User: The target is a bacterial GIY-YIG domain-containing protein: MPLGMAFYVYIMSNRMHGTLYVGHTDDLVHRVETHKTGTVPGFSQQHDLKLLVYYELHDSREAARRRERRLKHWLRAWKIKLINEANPEWRDLAEDLNQ

The starting design is an 85-residue minibinder: DELEEEEDDLENLSDIDGYDQDEMREVVEKFAEQMKSDPATAEGLTEEEYEKIMNPKGNYKKALEIIKAHLKEKLAEEKAKKAAQ

Where do they meet?

Model: At a mostly helical stretch of the target, where Arg66, Arg69, Arg70, Lys72, Arg76 and Lys79 bring positive charge to a patch formed by His73, Trp74, Leu75 and Trp78. The binder covers it with its first two helices and their connecting loop. All structures and binding effects here are computed and would need confirming by experiment. Each trial is compared with the baseline, the best design so far.

User: Binder Asp22 grazes target Arg66 and Arg70, and Gln34, also in helix 2, hydrogen-bonds to target Trp78. What would you anticipate from Asp22Gln + Gln34Trp?

Model: A predicted decline in binding, with no reliable pose. Losing a negative charge near arginines could contribute, as could replacing the hydrogen-bonding amide.

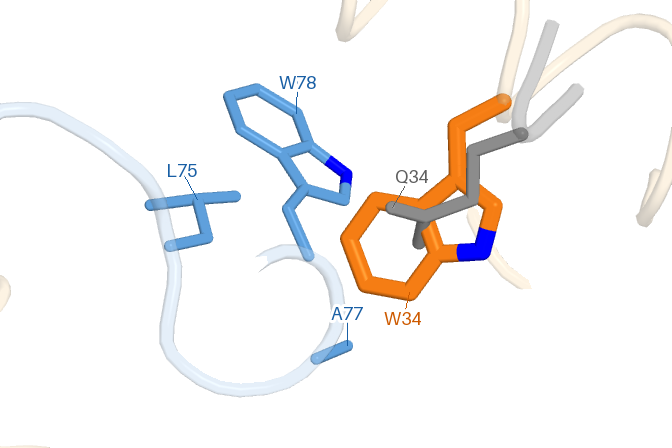
Gln34Trp near target Leu75, Ala77 and Trp78, with the old side chain gray, the new one orange and target residues blue. Each close-up shows one of several predicted models, with close polar atoms joined by dashes; the text follows the consensus of the predictions, so the two can differ.

User: In the binder's loop, Asp20 forms a salt bridge with target Arg66, which Asp22 also brushes. How does Asp20Gln + Asp22Trp compare with the baseline?

Model: Its predicted affinity falls short, and its placement is uncertain. Both edits remove acids near target arginines, probably reducing electrostatic attraction.

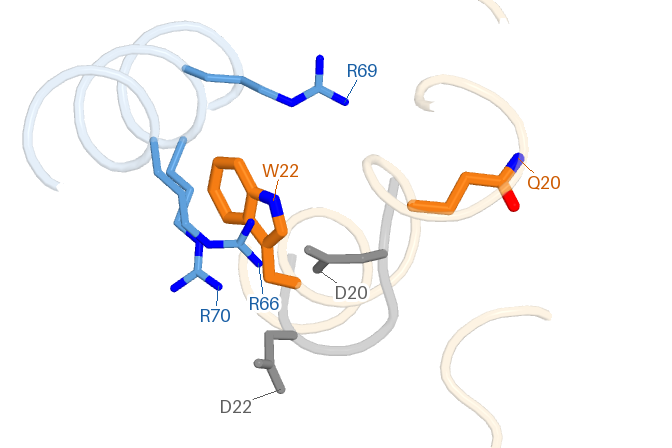
Asp20Gln + Asp22Trp laid onto the baseline pose, beside target Arg66, Arg69 and Arg70.

User: In binder helix 1, Glu5 has no stable contact, while Asp9 rests against target Leu75 and hydrogen-bonds to the backbone of target Arg76. Would Glu5Tyr + Asp9Trp make binding worse or better?

Model: Worse, by prediction, and no dependable pose emerges. Tryptophan cannot accept a hydrogen bond as aspartate does, a plausible cost, though the edits are not separated.

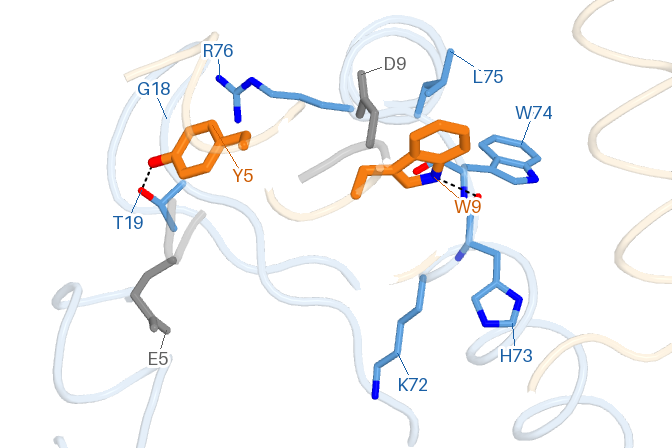
Glu5Tyr + Asp9Trp near target residues Lys72 through Arg76.

User: Binder Phe31, in helix 2, lies against target Leu75 and Trp78, while Glu7 has no lasting contact. Does Glu7Tyr + Phe31Val undermine what the baseline does well?

Model: Yes, modelled binding weakens, and the pose is unresolved. Valine is hydrophobic too, but may be too short to span both target side chains.

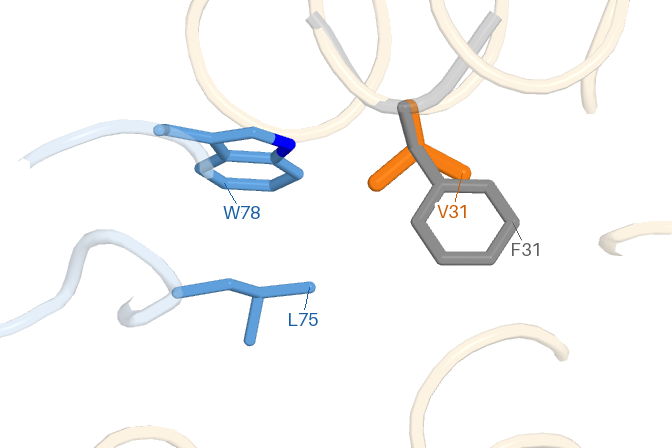
Phe31Val beside target Leu75 and Trp78.

User: Binder Asn12, in helix 1, touches target His73 and hydrogen-bonds to the backbone of target Trp74. Does Asn12Gln push affinity up or down?

Model: Down, in the predictions, with no trustworthy pose. Glutamine keeps the amide but adds a methylene, so the backbone hydrogen bond probably depends on exact reach.

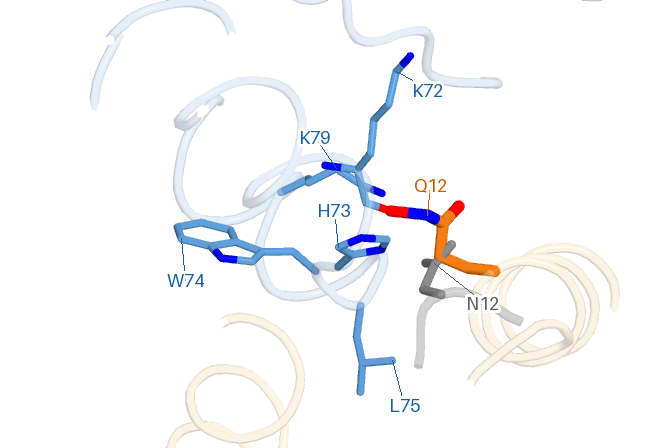
Asn12Gln among target Lys72, His73, Trp74 and Leu75.

User: What would you expect from Glu5Asn alone, given that binder Glu5 has no regular partner?

Model: Essentially no change in computed binding. Asn5 leans on target Arg76, but the extra contact apparently brings no net benefit, and the edit is not kept.

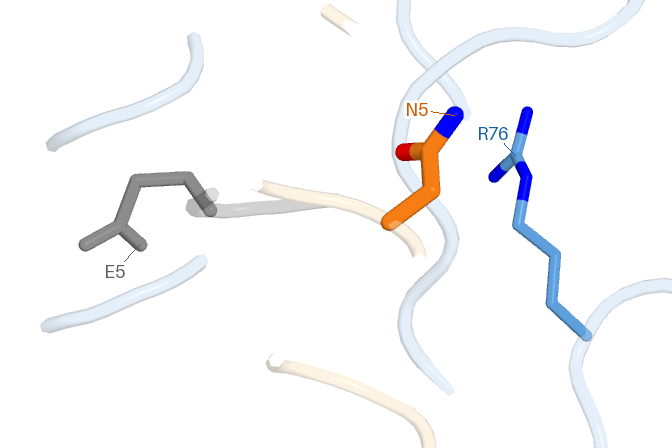
Glu5Asn beside target Arg76, with the old binder laid onto the new pose.

User: Glu7Val + Phe31Asn replaces the binder's unengaged Glu7 and the ring against target Leu75 and Trp78. How does it measure up?

Model: It trails the baseline in predicted affinity and cannot be placed reliably. A small polar amide seems a poor match for that hydrophobic surface, although both Phe31 replacements come with a Glu7 edit.

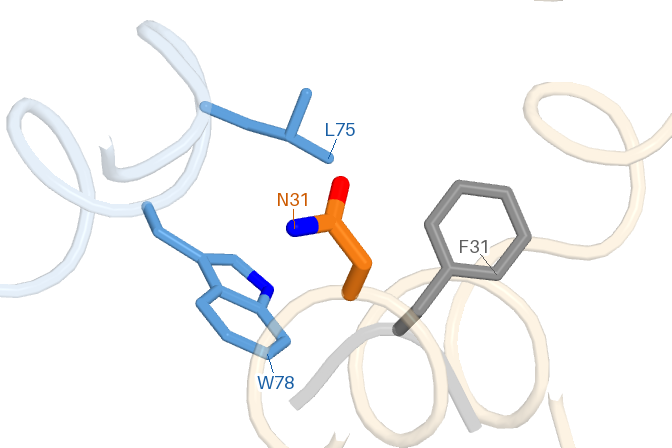
Phe31Asn beside target Leu75 and Trp78.

User: Binder Glu23, in helix 2, lies along target Arg69 in a salt bridge, and Gln34 bonds to target Trp78. Would Glu23Tyr + Gln34Val bind worse or better?

Model: Worse, as modelled, so the starting design remains the baseline. The new contacts are uncertain, but tyrosine lacks the charge and valine the amide, and either loss could matter.

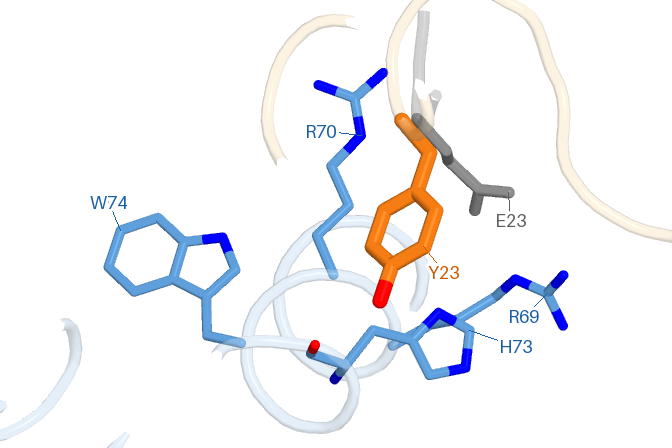
Glu23Tyr laid onto the baseline pose, near target Arg69, Arg70, His73 and Trp74.

User: Binder loop residue Tyr19 touches and hydrogen-bonds to target His73, while Glu33 in helix 2 has no stable contact. Does Tyr19Met + Glu33Ala undermine the baseline?

Model: No, it builds on it with a large predicted gain and becomes the baseline. Met19 still lies against target His73, without the hydrogen bond, and Ala33 stays unengaged. Binder Asn12 now touches target Lys72, Glu26 touches target Arg70, and Asp22 forms a salt bridge with target Arg66, while Glu23 loses its packing against target Arg69. Flexible methionine may let its neighbors settle better, but neither edit is tested alone.

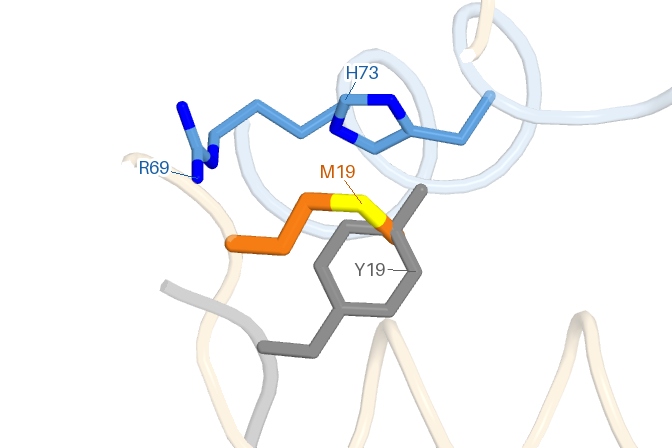
Tyr19Met beside target Arg69 and His73.

User: Binder Leu13, in helix 1, now only skims target His73 and Leu75. What would you anticipate from Leu13Ala?

Model: A steep decline in predicted binding, with no settled pose. Such light contacts hardly explain it; leucine's bulk may support the binder's own packing beneath the interface.

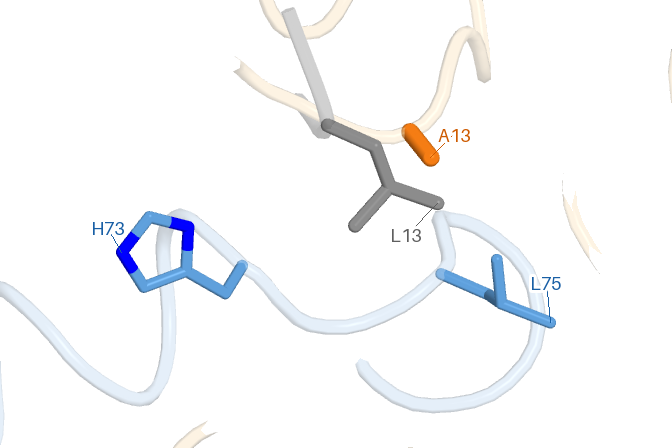
Leu13Ala near target His73 and Leu75.

User: Binder Asp9 still meets target Leu75 and the Arg76 backbone. How does Asp9Val compare with the baseline?

Model: It falls short in computed affinity. The pose shifts, leaving Val9 brushing target Lys72 through Leu75 and Lys79. Binder Glu2 gains a salt bridge to target Arg76, and Glu4 a hydrogen bond to target His47. However, Asn12 loses its hold on target Lys72 and the Trp74 backbone, and Asp22 its bridge to target Arg66. Asp9's hydrogen bond probably helps keep the binder aligned.

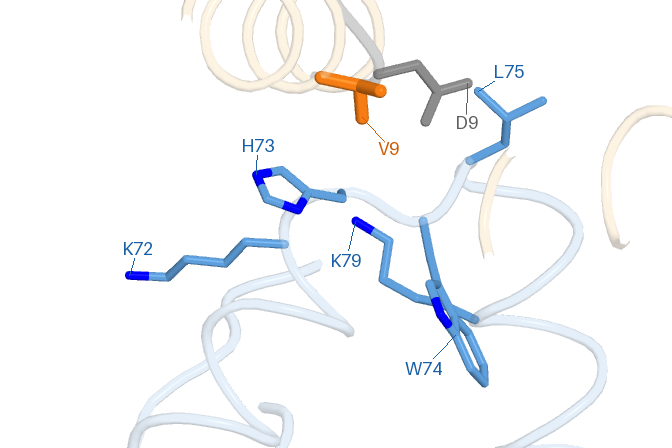
Asp9Val near target Lys72 through Leu75 and Lys79, with the old binder laid onto the new pose.

User: Binder Asn12 nestles against target Lys72 and His73, with hydrogen bonds to His73 and the Trp74 backbone. Binder Glu23 pairs with target Arg69 and touches His73. Would Asn12Phe + Glu23Asn be worse or better?

Model: Far worse for predicted binding, with no reliable placement. Phenylalanine's ring cannot replace the amide's hydrogen bonding, and asparagine cannot form the salt bridge, so both may contribute.

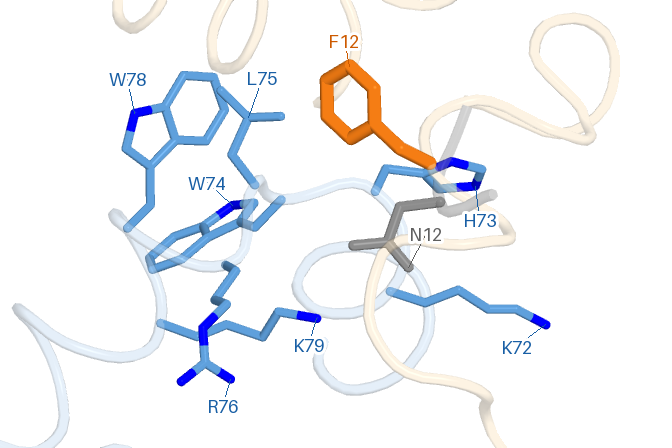
Asn12Phe among target Lys72, His73, Trp74 and their neighbors.

User: Binder Asp8, in helix 1, lacks a steady partner, and the backbone of loop residue Gly18 hydrogen-bonds to target Arg69. Does Asp8Glu + Gly18Gln undermine the baseline?

Model: No, predicted binding improves, and both edits carry forward. Glu8 lies against target Arg76 and forms salt bridges with it and Lys79. Gln18 only grazes target Arg69, and binder Asn12 loses its backbone bond to target His73. Glutamate's longer reach is a plausible cause, though this pair alone cannot establish that.

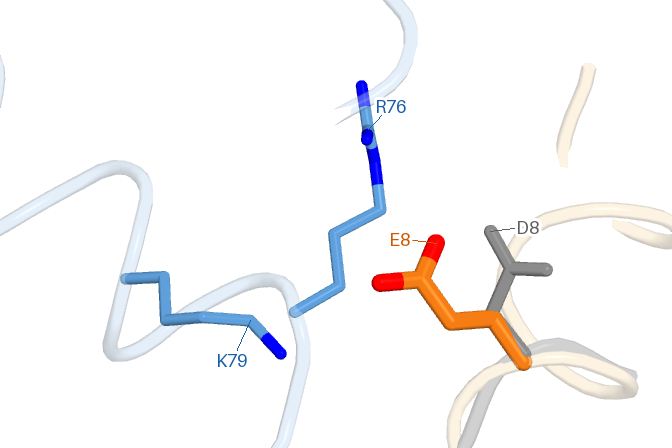
Asp8Glu beside target Arg76 and Lys79.

User: Binder Glu6, in helix 1, makes no lasting target contact. Does Glu6Leu push affinity up or down?

Model: Up, as computed, making this the baseline. Leu6 has no lasting contact either, and salt bridges from binder Glu5 to target Arg76 and binder Glu8 to target Lys79 disappear. The contacts do not explain the gain; perhaps leucine steadies a helix crowded with negative charges.

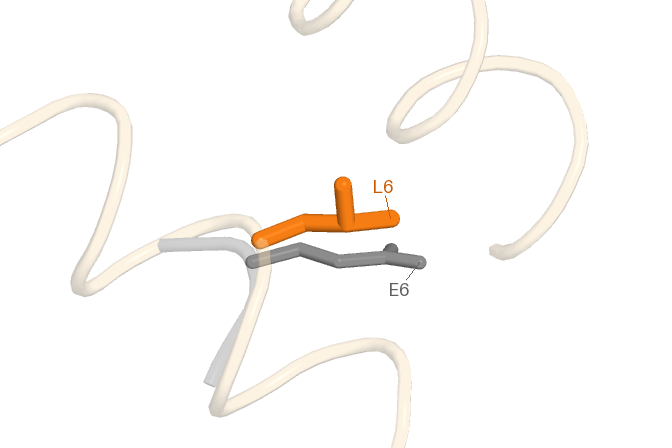
Glu6Leu, with no target residue close enough to draw.

User: Binder Lys30, in helix 2, lies across target Trp74 and Trp78. What would you expect from Lys30Met?

Model: Essentially unchanged predicted binding, so lysine stays. Methionine touches the same rings, suggesting that a long nonpolar stretch matters more here than the charged tip.

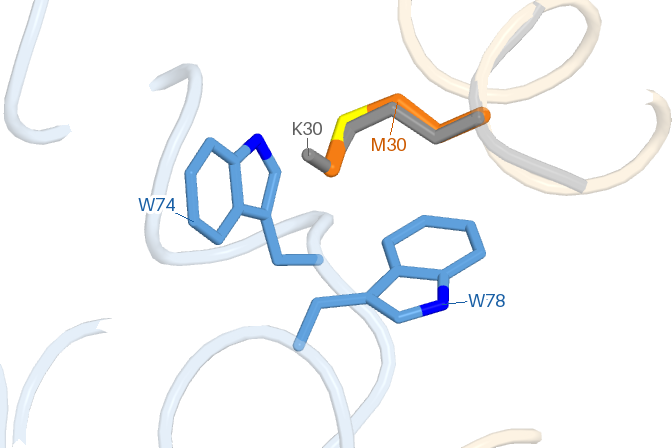
Lys30Met beside target Trp74 and Trp78.

User: Binder Asn12 engages target Lys72, His73 and the Trp74 backbone. How does Asn12Tyr compare with the baseline?

Model: It falls far short in modelled affinity, with no credible pose. Together with the glutamine and phenylalanine variants, this suggests a snug site suited to a short amide.

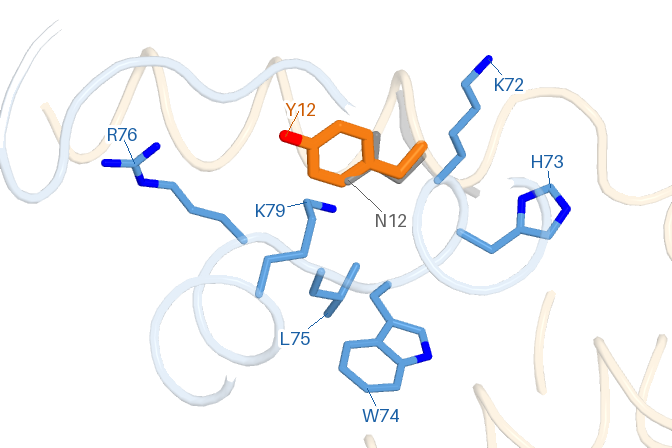
Asn12Tyr among target Lys72 through Arg76 and Lys79.

User: Binder Glu26, in helix 2, rests against target Arg70 and Trp74, making a salt bridge and a hydrogen bond respectively. Binder Gln34 bonds to target Trp78. Would Glu26Trp + Gln34Ile make binding worse or better?

Model: Much worse, by prediction, and the pose is indeterminate. Hydrophobic bulk apparently cannot substitute for these polar contacts, even beside tryptophans, though each edit's share is unknown.

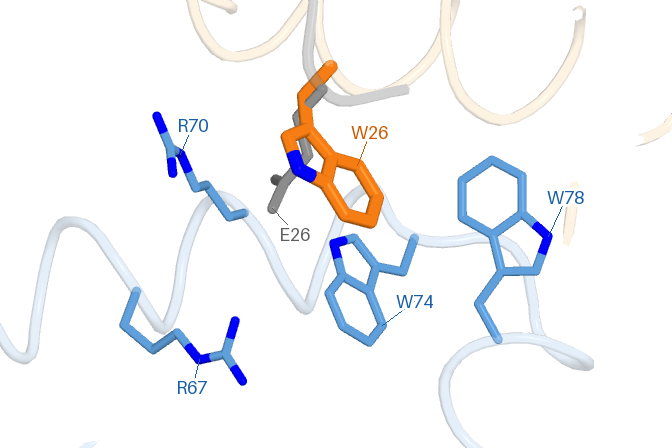
Glu26Trp near target Arg67, Arg70, Trp74 and Trp78.

User: Binder Gln18 brushes target Arg69, and Lys30 covers target Trp74 and Trp78. Does Gln18Gly + Lys30Met undermine the baseline?

Model: No, predicted binding keeps pace, and the baseline stays. Gly18 regains its backbone bond to target Arg69, Met30 touches both tryptophans, and binder Glu26 loses its packing against target Trp74. Since Lys30Met alone is neutral, position 18 seems to tolerate either residue, which points to Asp8Glu as the source of that earlier pair's gain.

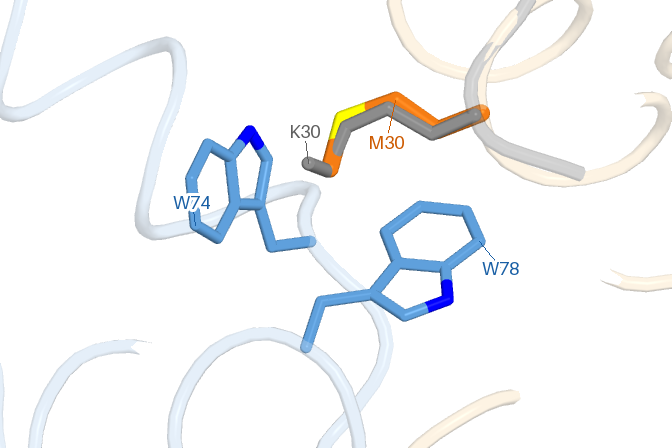
Lys30Met next to target Trp74 and Trp78.

User: Binder Asp9 holds target Leu75 and the Arg76 backbone, while Glu26 engages target Arg70 and Trp74. Does Asp9Ala + Glu26Asp move affinity up or down?

Model: Sharply down, in the predictions. Ala9 merely skims target Leu75, and Asp26 keeps only the hydrogen bond to target Trp74. Binder Glu8 also loses target Arg76, and Leu13 its packing against target Leu75. Alanine probably removes an anchor while aspartate seems too short for the salt bridge, but their effects are not separated.

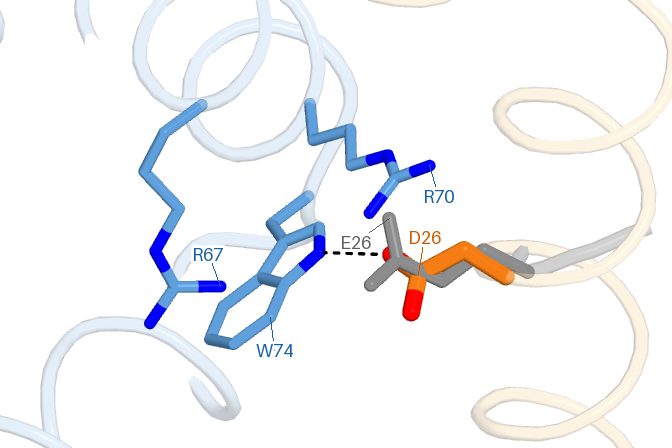
Glu26Asp near target Arg67, Arg70 and Trp74.

User: Which design is best overall?

Model: The one carrying Glu6Leu + Asp8Glu + Gly18Gln + Tyr19Met + Glu33Ala. It has a confidently modelled interface and is predicted to bind far better than the start.

Its sequence is: DELEELEEDLENLSDIDQMDQDEMREVVEKFAAQMKSDPATAEGLTEEEYEKIMNPKGNYKKALEIIKAHLKEKLAEEKAKKAAQ

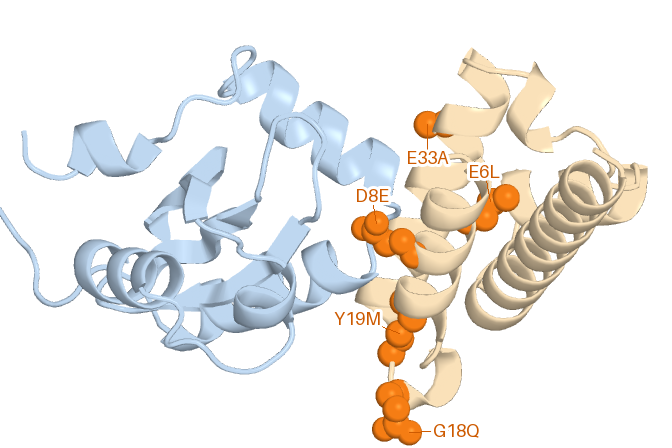
The final complex, with the target pale blue, the binder pale orange and side chains that differ from the start as orange spheres.

User: What does this target want from a binder?

Model: The predictions favor short polar side chains at binder positions 9 and 12, aspartate and asparagine, to hydrogen-bond with the target backbone. Beside them they favor hydrophobic bulk: Leu13 against target Leu75, and Phe31 against target Leu75 and Trp78. Met19 suits target His73, and position 30 accepts lysine or methionine across the tryptophans.

Around that center, they favor glutamates at binder positions 8, 23 and 26, reaching target Arg76, Arg69 and Arg70 respectively, with Gln34 bonding to target Trp78. Away from the interface, leucine is preferred to glutamate at position 6. The evidence for positions 8, 19, 23, 26, 31 and 34 comes from paired edits and is less certain.

The predictions argue against enlarging Asn12, giving up Asp9's hydrogen bond, shrinking Leu13 or Phe31, and shortening or neutralizing the acids that hold those arginines.